A tryptophan on a loop, flanked by arginines and lysines, is the most distinctive residue of this site on a bacterial DUF488 domain-containing protein. A 70-residue minibinder faces it with two helices. All structures and outcomes here come from computation, and none from experiment.

Target sequence: MIRIKRLYDPAGEEDGYRILVDRLWPRGISKESARIDLWMKEIAPSADLRKWFCHDTAKWEEFTRHYTLELSEKREKLMEIKRLEREHQSVTLLYASKDTVHNQAQVLWQVLTEMAE

Starting binder sequence: QTEEEKKQKRKEWLQWFLDLVEELIEEFIITLELGAEGMLSPEEIIEKLTDLILKFIQALIDYVRAIAAQ

Backbone model:
Amino acid sequence: MIRIKRLYDPAGEEDGYRILVDRLWPRGISKESARIDLWMKEIAPSADLRKWFCHDTAKWEEFTRHYTLELSEKREKLMEIKRLEREHQSVTLLYASKDTVHNQAQVLWQVLTEMAE
Amino acid sequence: QTEEEKKQKRKEWLQWFLDLVEELIEEFIITLELGAEGMLSPEEIIEKLTDLILKFIQALIDYVRAIAAQ
Repeated sequence: MIRIKRLYDPAGEEDGYRILVDRLWPRGISKESARIDLWMKEIAPSADLRKWFCHDTAKWEEFTRHYTLELSEKREKLMEIKRLEREHQSVTLLYASKDTVHNQAQVLWQVLTEMAE
Repeated sequence: QTEEEKKQKRKEWLQWFLDLVEELIEEFIITLELGAEGMLSPEEIIEKLTDLILKFIQALIDYVRAIAAQ
């Protein structure tokens, strides 16, 4: 099972292995107290793509295509997430954005769920 | 070994802190570039830079506390 959860929402046992997929560490969350098992900043959108997108939701469809292309070059990291899912029964992708619809975790989730086993 | 475990934990905290600082610097540069290109209002620039500074301060405090506890 691969889930998506906003980092600031309560952690639960059903979350399994919790992976932060933001480039930046979230404000107000200490490393010691965080229920973050892995910070995989390398899977987050590139700096160029983030700069271009600049949170402009009118660019969402184009962002999705560009980020999906970036993810096609990161197969080792995608396979690592799939391995962690097998090992822990579930993985939760954590993001910090207030926008629960237009965030990179949604695109990453779609790519991961469309991958062949 | 307790001492080897402490050393490994310090290295993990250092790596986490250095990774975080690296990303903060990149985001700081991006924010300034967007501001120079007119993509952000002055208020948005101030808000974003303030957030990055607070992230750095919090991370530094967390790191120093973690090292002191070892």

Each variant makes substitutions in the template, meaning the best binder so far.

## Variant 1

Problem: Assess whether Glu33Tyr, in helix 1, is likely to gain or lose affinity.

Solution: Likely neither; predicted affinity holds, and the template stays. A salt bridge to target Lys51 gives way to tyrosine packing against the same lysine, apparently an even trade.

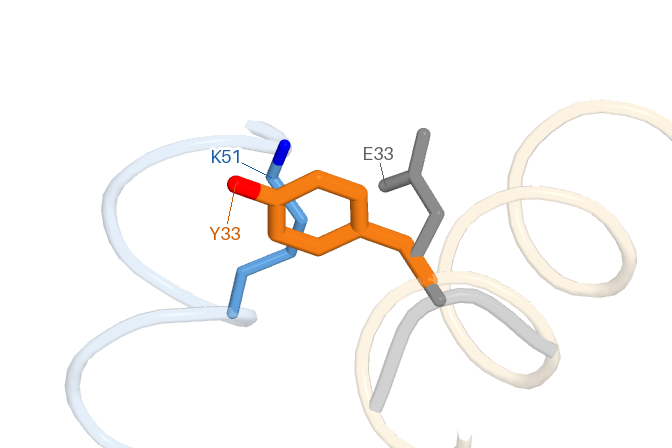
Glu33Tyr beside target Lys51, with the old side chain gray, the new one orange and the target blue. Throughout, dashed lines are the polar contacts of just the one model drawn; only those that persist from model to model count as bonds in the text.

## Variant 2

Problem: Label Asp51Glu, in helix 2, as gain, loss or neutral for binding.

Solution: Neutral, by prediction, so it is not kept. The longer acid loses the salt bridge to target Arg27, and binder Leu54 also leaves that arginine. The contacts do not explain why this costs so little.

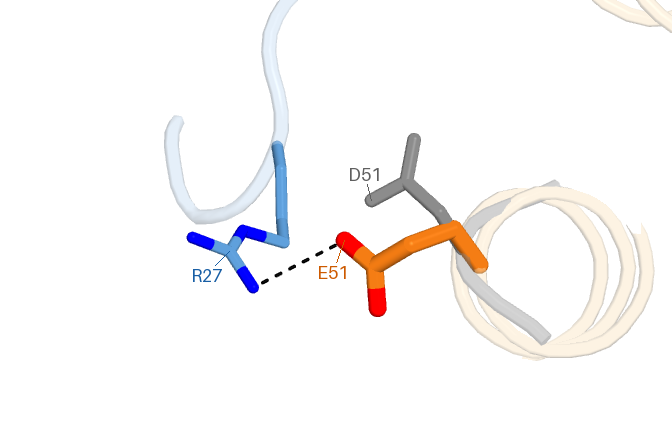
Asp51Glu beside target Arg27.

## Variant 3

Problem: Is the version with Glu12Asp in helix 1 and Leu40Tyr in the loop a better binder than the template?

Solution: No, they are predicted to be on par, and the template stays. Either acid only grazes target Lys31. Tyrosine rests against target Cys54, which leucine hardly reaches, but binder Leu54 and Asp62 lose their packing on target Arg27 and Ser30, perhaps offsetting this.

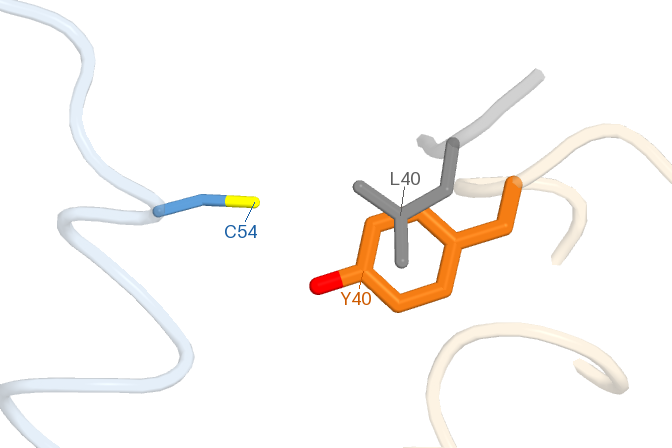
Leu40Tyr beside target Cys54.

## Variant 4

Problem: Does the variant with Trp16Ser and Ile30Trp, both in helix 1, hold the target more tightly?

Solution: Seemingly not; its modelled grip loosens, and no reliable pose emerges. In the template, Trp16 lies against target Trp25, Lys31 and Trp39, and Ile30 against target Ala47 and Lys51. Lost aromatic surface, added bulk or both could be responsible.

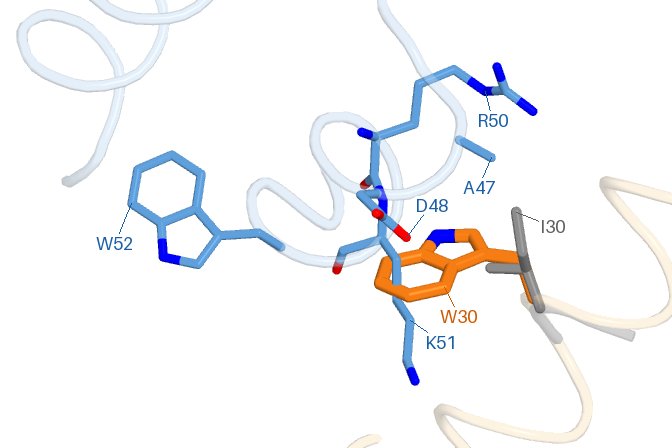
Ile30Trp laid onto the template's pose, with target Ala47, Arg50 and Lys51.

## Variant 5

Problem: Would Leu20Phe with Glu27Asp, both in helix 1, disrupt binding?

Solution: Yes, predicted binding suffers, and the binder's placement becomes uncertain. The template's Leu20 meets target Trp25 and Trp39, while its Glu27 touches target Leu24 and pairs with Arg50. A rigid ring may crowd the tryptophans, though the shorter acid could also contribute.

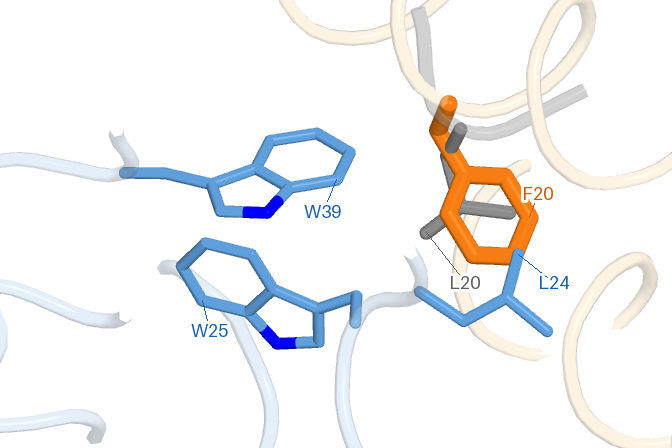
Leu20Phe among target Leu24, Trp25 and Trp39.

## Variant 6

Problem: How do Trp13Tyr and Glu26Met, in helix 1, alter recognition of the target?

Solution: Computed recognition is about the same, so neither is kept. Tyrosine preserves the packing against target Lys31 and Glu32 and adds a hydrogen bond to Glu32. Methionine touches target Ala47 as glutamate does, so both seem adequate stand-ins here.

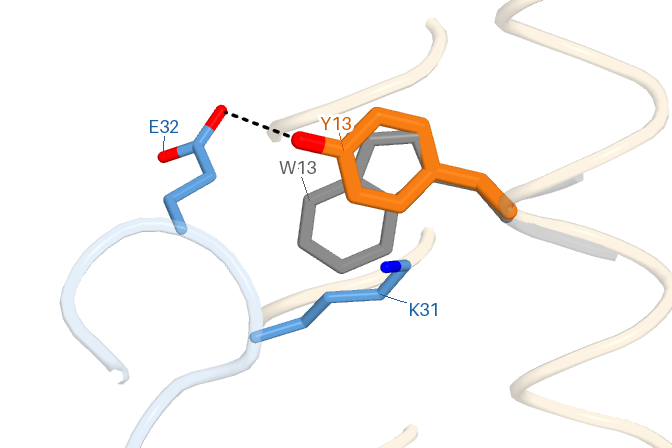
Trp13Tyr beside target Lys31 and Glu32.

## Variant 7

Problem: Assess whether Leu20Trp with Glu37Trp, in helix 1, is likely to gain or lose affinity.

Solution: It is predicted to lose affinity, with no dependable pose to inspect. A large ring may not fit where leucine meets target Trp25 and Trp39. Replacing Glu37 also removes the charge that pairs with target Lys51, so blame cannot be assigned.

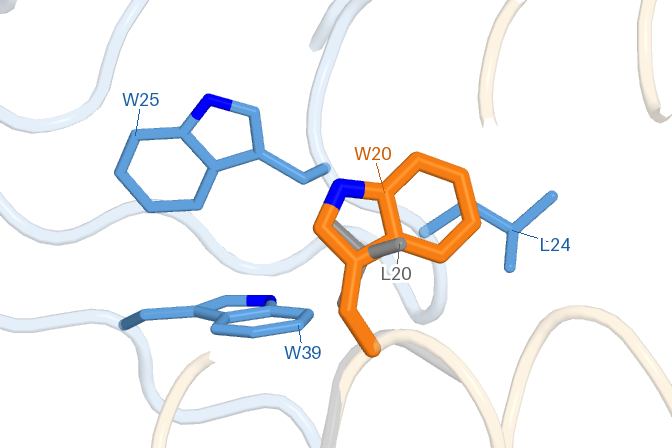
Leu20Trp among target Leu24, Trp25 and Trp39.

## Variant 8

Problem: Label Asp62Leu, in helix 2, as gain, loss or neutral.

Solution: A predicted loss. Aspartate lies against target Ser30, whereas the leucine variant cannot be placed with confidence. A greasy side chain may suit this polar loop poorly, although that modest contact hardly explains the result.

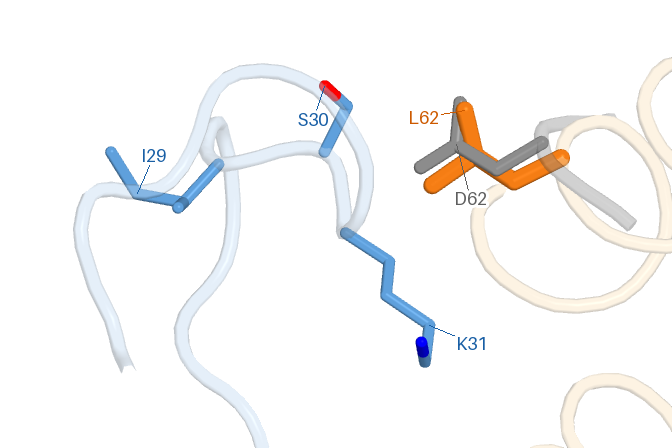
Asp62Leu near target Ile29, Ser30 and Lys31.

## Variant 9

Problem: Does Lys55Ile, in helix 2, make a better binder than the template?

Solution: Yes, a far better one by prediction, and it becomes the template. Lysine lies against target Arg27, positive beside positive. Isoleucine keeps that packing and reaches target Leu24, plausibly exchanging repulsion for hydrophobic contact. Binder Asp51 also settles against Arg27 as Leu54 withdraws.

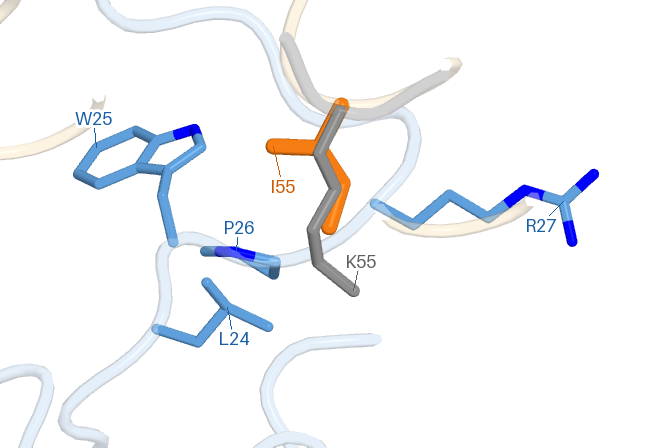
Lys55Ile beside the target loop from Leu24 to Arg27.

## Variant 10

Problem: Does the Glu23Ser variant, altered in helix 1, hold the target more tightly?

Solution: Seemingly yes; its modelled grip tightens, and Ser23 is carried forward. Glutamate lies against target Arg23 and forms a salt bridge with Lys41. Serine instead hydrogen-bonds to Lys41 and the Arg23 backbone, and touches target Leu24.

The smaller residue may let the helix seat more closely: binder Asp19 gains a backbone hydrogen bond with Lys41, and binder Glu26 gains salt bridges to target Arg23 and Arg50.

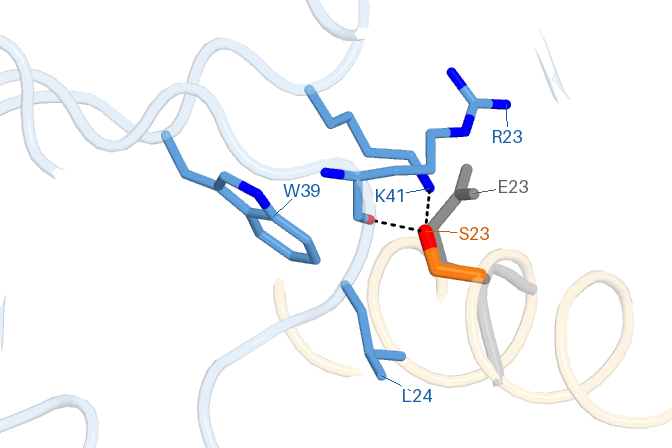
Glu23Ser among target Arg23, Leu24, Trp39 and Lys41.

## Variant 11

Problem: Would Ile30Trp alone disrupt binding?

Solution: Yes, and the predicted loss is large. The side chain shifts from target Ala47 and Lys51 to Arg50 and Lys51. Binder Glu26 loses its bridge to Arg50, and binder Leu34 parts from target Cys54, suggesting that the ring wedges this end of helix 1 away.

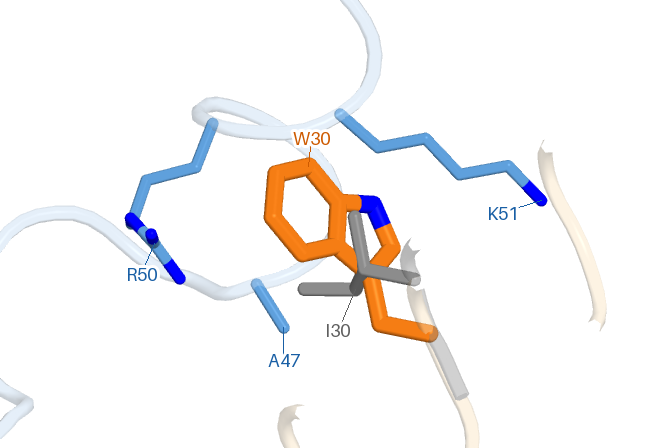
Ile30Trp beside target Ala47, Arg50 and Lys51.

## Variant 12

Problem: How do Trp13Asp and Leu20Val, in helix 1, alter recognition?

Solution: Predicted recognition hardly changes, and the template stays. Aspartate trades packing against target Lys31 and Glu32 for a salt bridge to Lys31, which also ends up near the like charge of binder Lys9. Valine retains leucine's contacts with target Trp25 and Trp39.

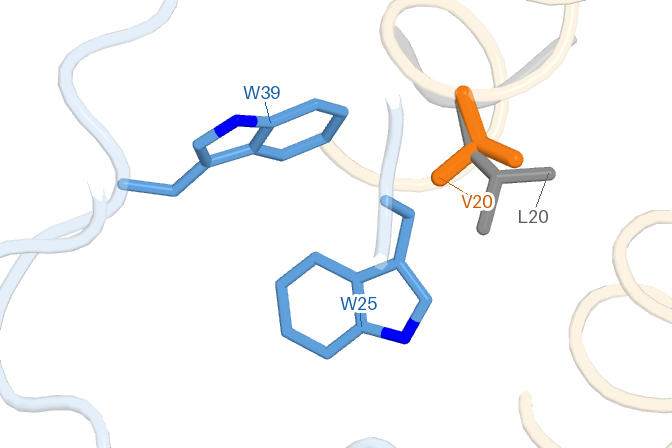
Leu20Val beside target Trp25 and Trp39.

## Variant 13

Problem: Assess whether Ser23Gly is likely to gain or lose affinity.

Solution: Likely neither; computed affinity holds, and serine stays. Glycine forfeits serine's hydrogen bonds, but its neighbours rearrange. Binder Asp19 moves its backbone hydrogen bond to target Arg23 and pairs with target Lys41, while binder Glu22 switches from Lys41 to Arg23. Smallness may matter more here than the hydroxyl.

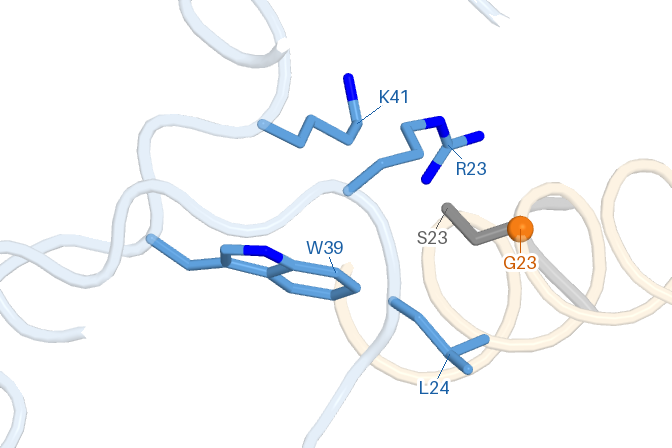
Ser23Gly among target Arg23, Leu24, Trp39 and Lys41.

## Variant 14

Problem: Label Leu20Val in helix 1 with Gln58Glu in helix 2 as gain, loss or neutral.

Solution: A predicted gain, and both enter the template. Glutamine has no lasting contact, whereas glutamate pairs with target Arg27 and hydrogen-bonds to the backbone of target Gly28. Binder Leu54 returns to Arg27, and valine still meets target Trp25 and Trp39. The new charge pair is a plausible cause, but neither substitution is tested alone.

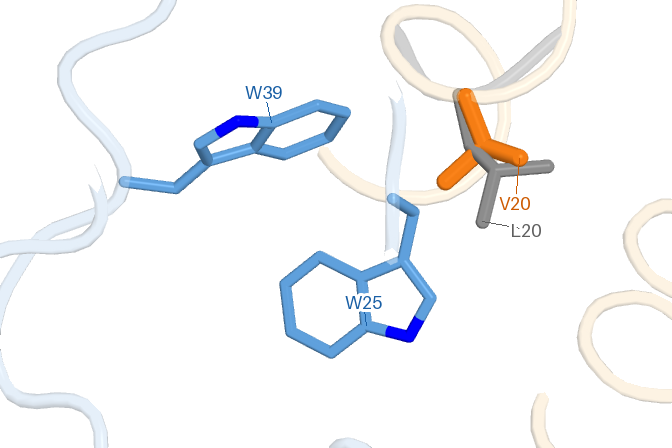
Leu20Val with target Trp25 and Trp39.

## Variant 15

Problem: Is the Glu26Asn version a better binder than the template?

Solution: No, it is predicted to be poorer. Glutamate bridges target Arg23 and Arg50 and touches Ala47, while the shorter, neutral asparagine only brushes Arg23. Binder Asp19 and Ser23 also lose their hydrogen bonds with target Lys41, so the acid may steady this stretch of helix 1.

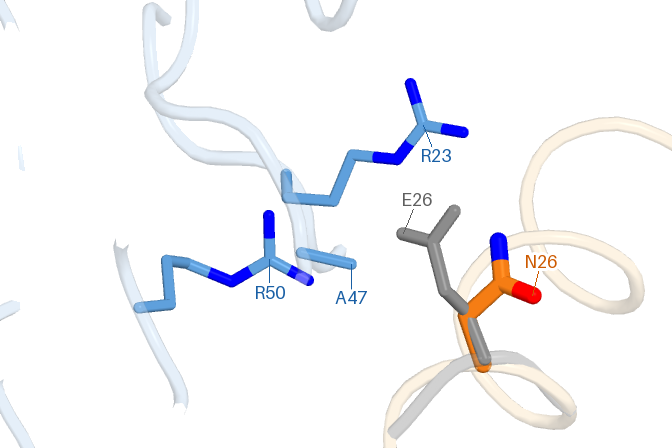
Glu26Asn among target Arg23, Ala47 and Arg50.

## Variant 16

Problem: Does the variant with Glu26Tyr and Asp51Trp hold the target more tightly?

Solution: Seemingly not; its computed grip loosens. Tyrosine scarcely reaches target Arg23, and the hydrogen bonds with target Lys41 vanish again. Tryptophan and binder Glu58 pack against target Arg27, but the salt bridges from positions 26 and 51 are gone. Packing apparently cannot replace the combined charges.

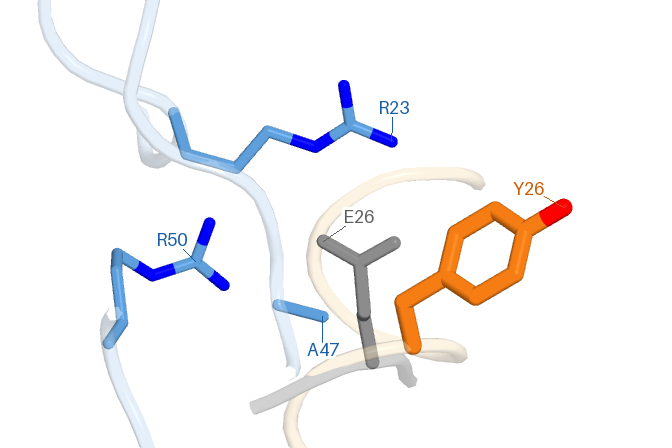
Glu26Tyr among target Arg23, Ala47 and Arg50.

## Variant 17

Problem: Would Leu40Ala, in the binder's loop, disrupt binding?

Solution: No, modelled binding looks undisturbed, and the template stays. Leucine only skims target Cys54 and alanine makes no lasting contact, so there seems little to lose.

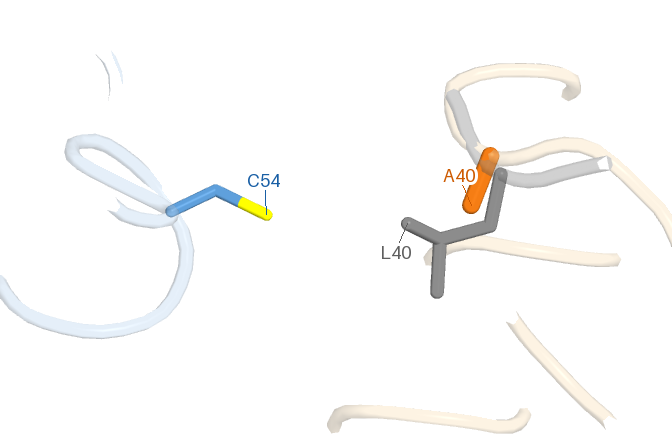
Leu40Ala near target Cys54.

## Variant 18

Problem: How does Glu27Asp alone alter recognition?

Solution: Predicted recognition is much the same, and glutamate stays. Aspartate still touches target Leu24 and pairs with Arg50, although binder Glu26 slips off target Ala47. This points to phenylalanine as the trouble in variant 5, though the template has since changed.

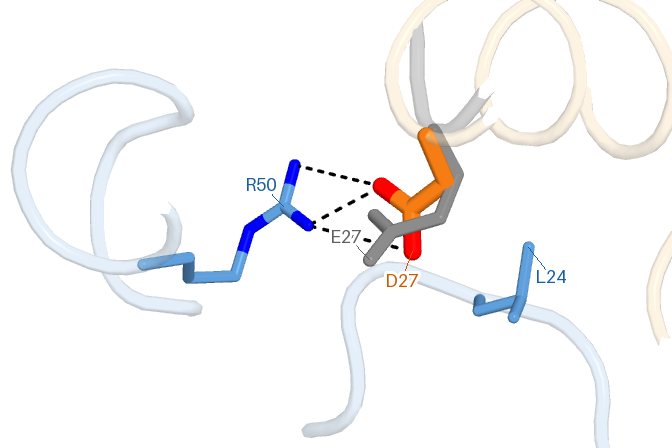
Glu27Asp beside target Leu24 and Arg50.

## Variant 19

Problem: Assess whether Glu26Trp is likely to gain or lose affinity.

Solution: It is expected to lose affinity. Tryptophan keeps contact with target Ala47 but cannot form salt bridges with Arg23 and Arg50. The hydrogen bonds with target Lys41 disappear, and new packing of binder Glu33 against target Lys51 does not compensate. Methionine is perhaps tolerated in variant 6 because Glu26 lacks those bridges in that template.

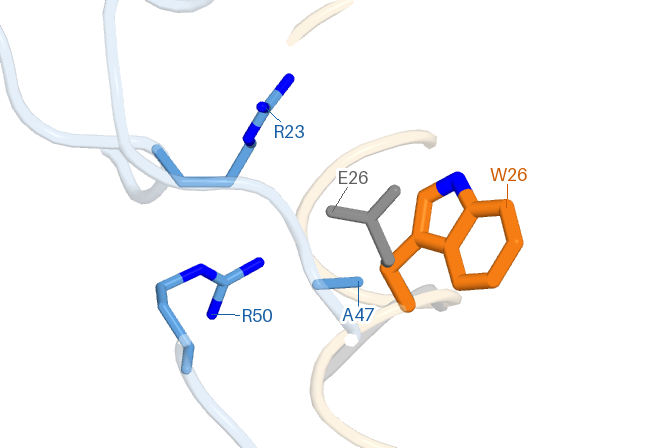
Glu26Trp among target Arg23, Ala47 and Arg50.

## What this target wants

The best design carries Leu20Val, Glu23Ser, Lys55Ile and Gln58Glu. It is predicted to bind far better than the start, with a confidently modelled interface.

Final binder sequence: QTEEEKKQKRKEWLQWFLDVVESLIEEFIITLELGAEGMLSPEEIIEKLTDLILIFIEALIDYVRAIAAQ

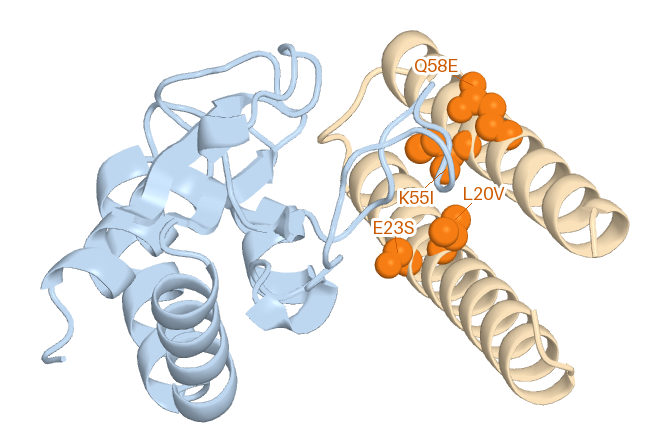
The final complex, with the target pale blue, the binder pale orange and side chains that differ from the start as orange spheres.

The predictions favor a hydrophobic centre surrounded by acids. On binder helix 1, Trp16 and a modest aliphatic residue at 20 cover target Trp25 and Trp39. Position 23 does best small, glutamate at 26 then engages target Arg23 and Arg50, either acid serves at 27, and isoleucine suits 30. On helix 2, the favored arrangement surrounds target Arg27 with isoleucine at 55 and acids at 51 and 58, and keeps Asp62 by target Ser30. Binder positions 13, 33 and 40 appear tolerant.

The predictions argue against lysine at 55, tryptophan at 30, leucine at 62 and an uncharged residue at 26 once 23 is small. Aromatic rings at 20, serine at 16 and tryptophan at 37 also look unfavorable, though that evidence comes only from paired substitutions.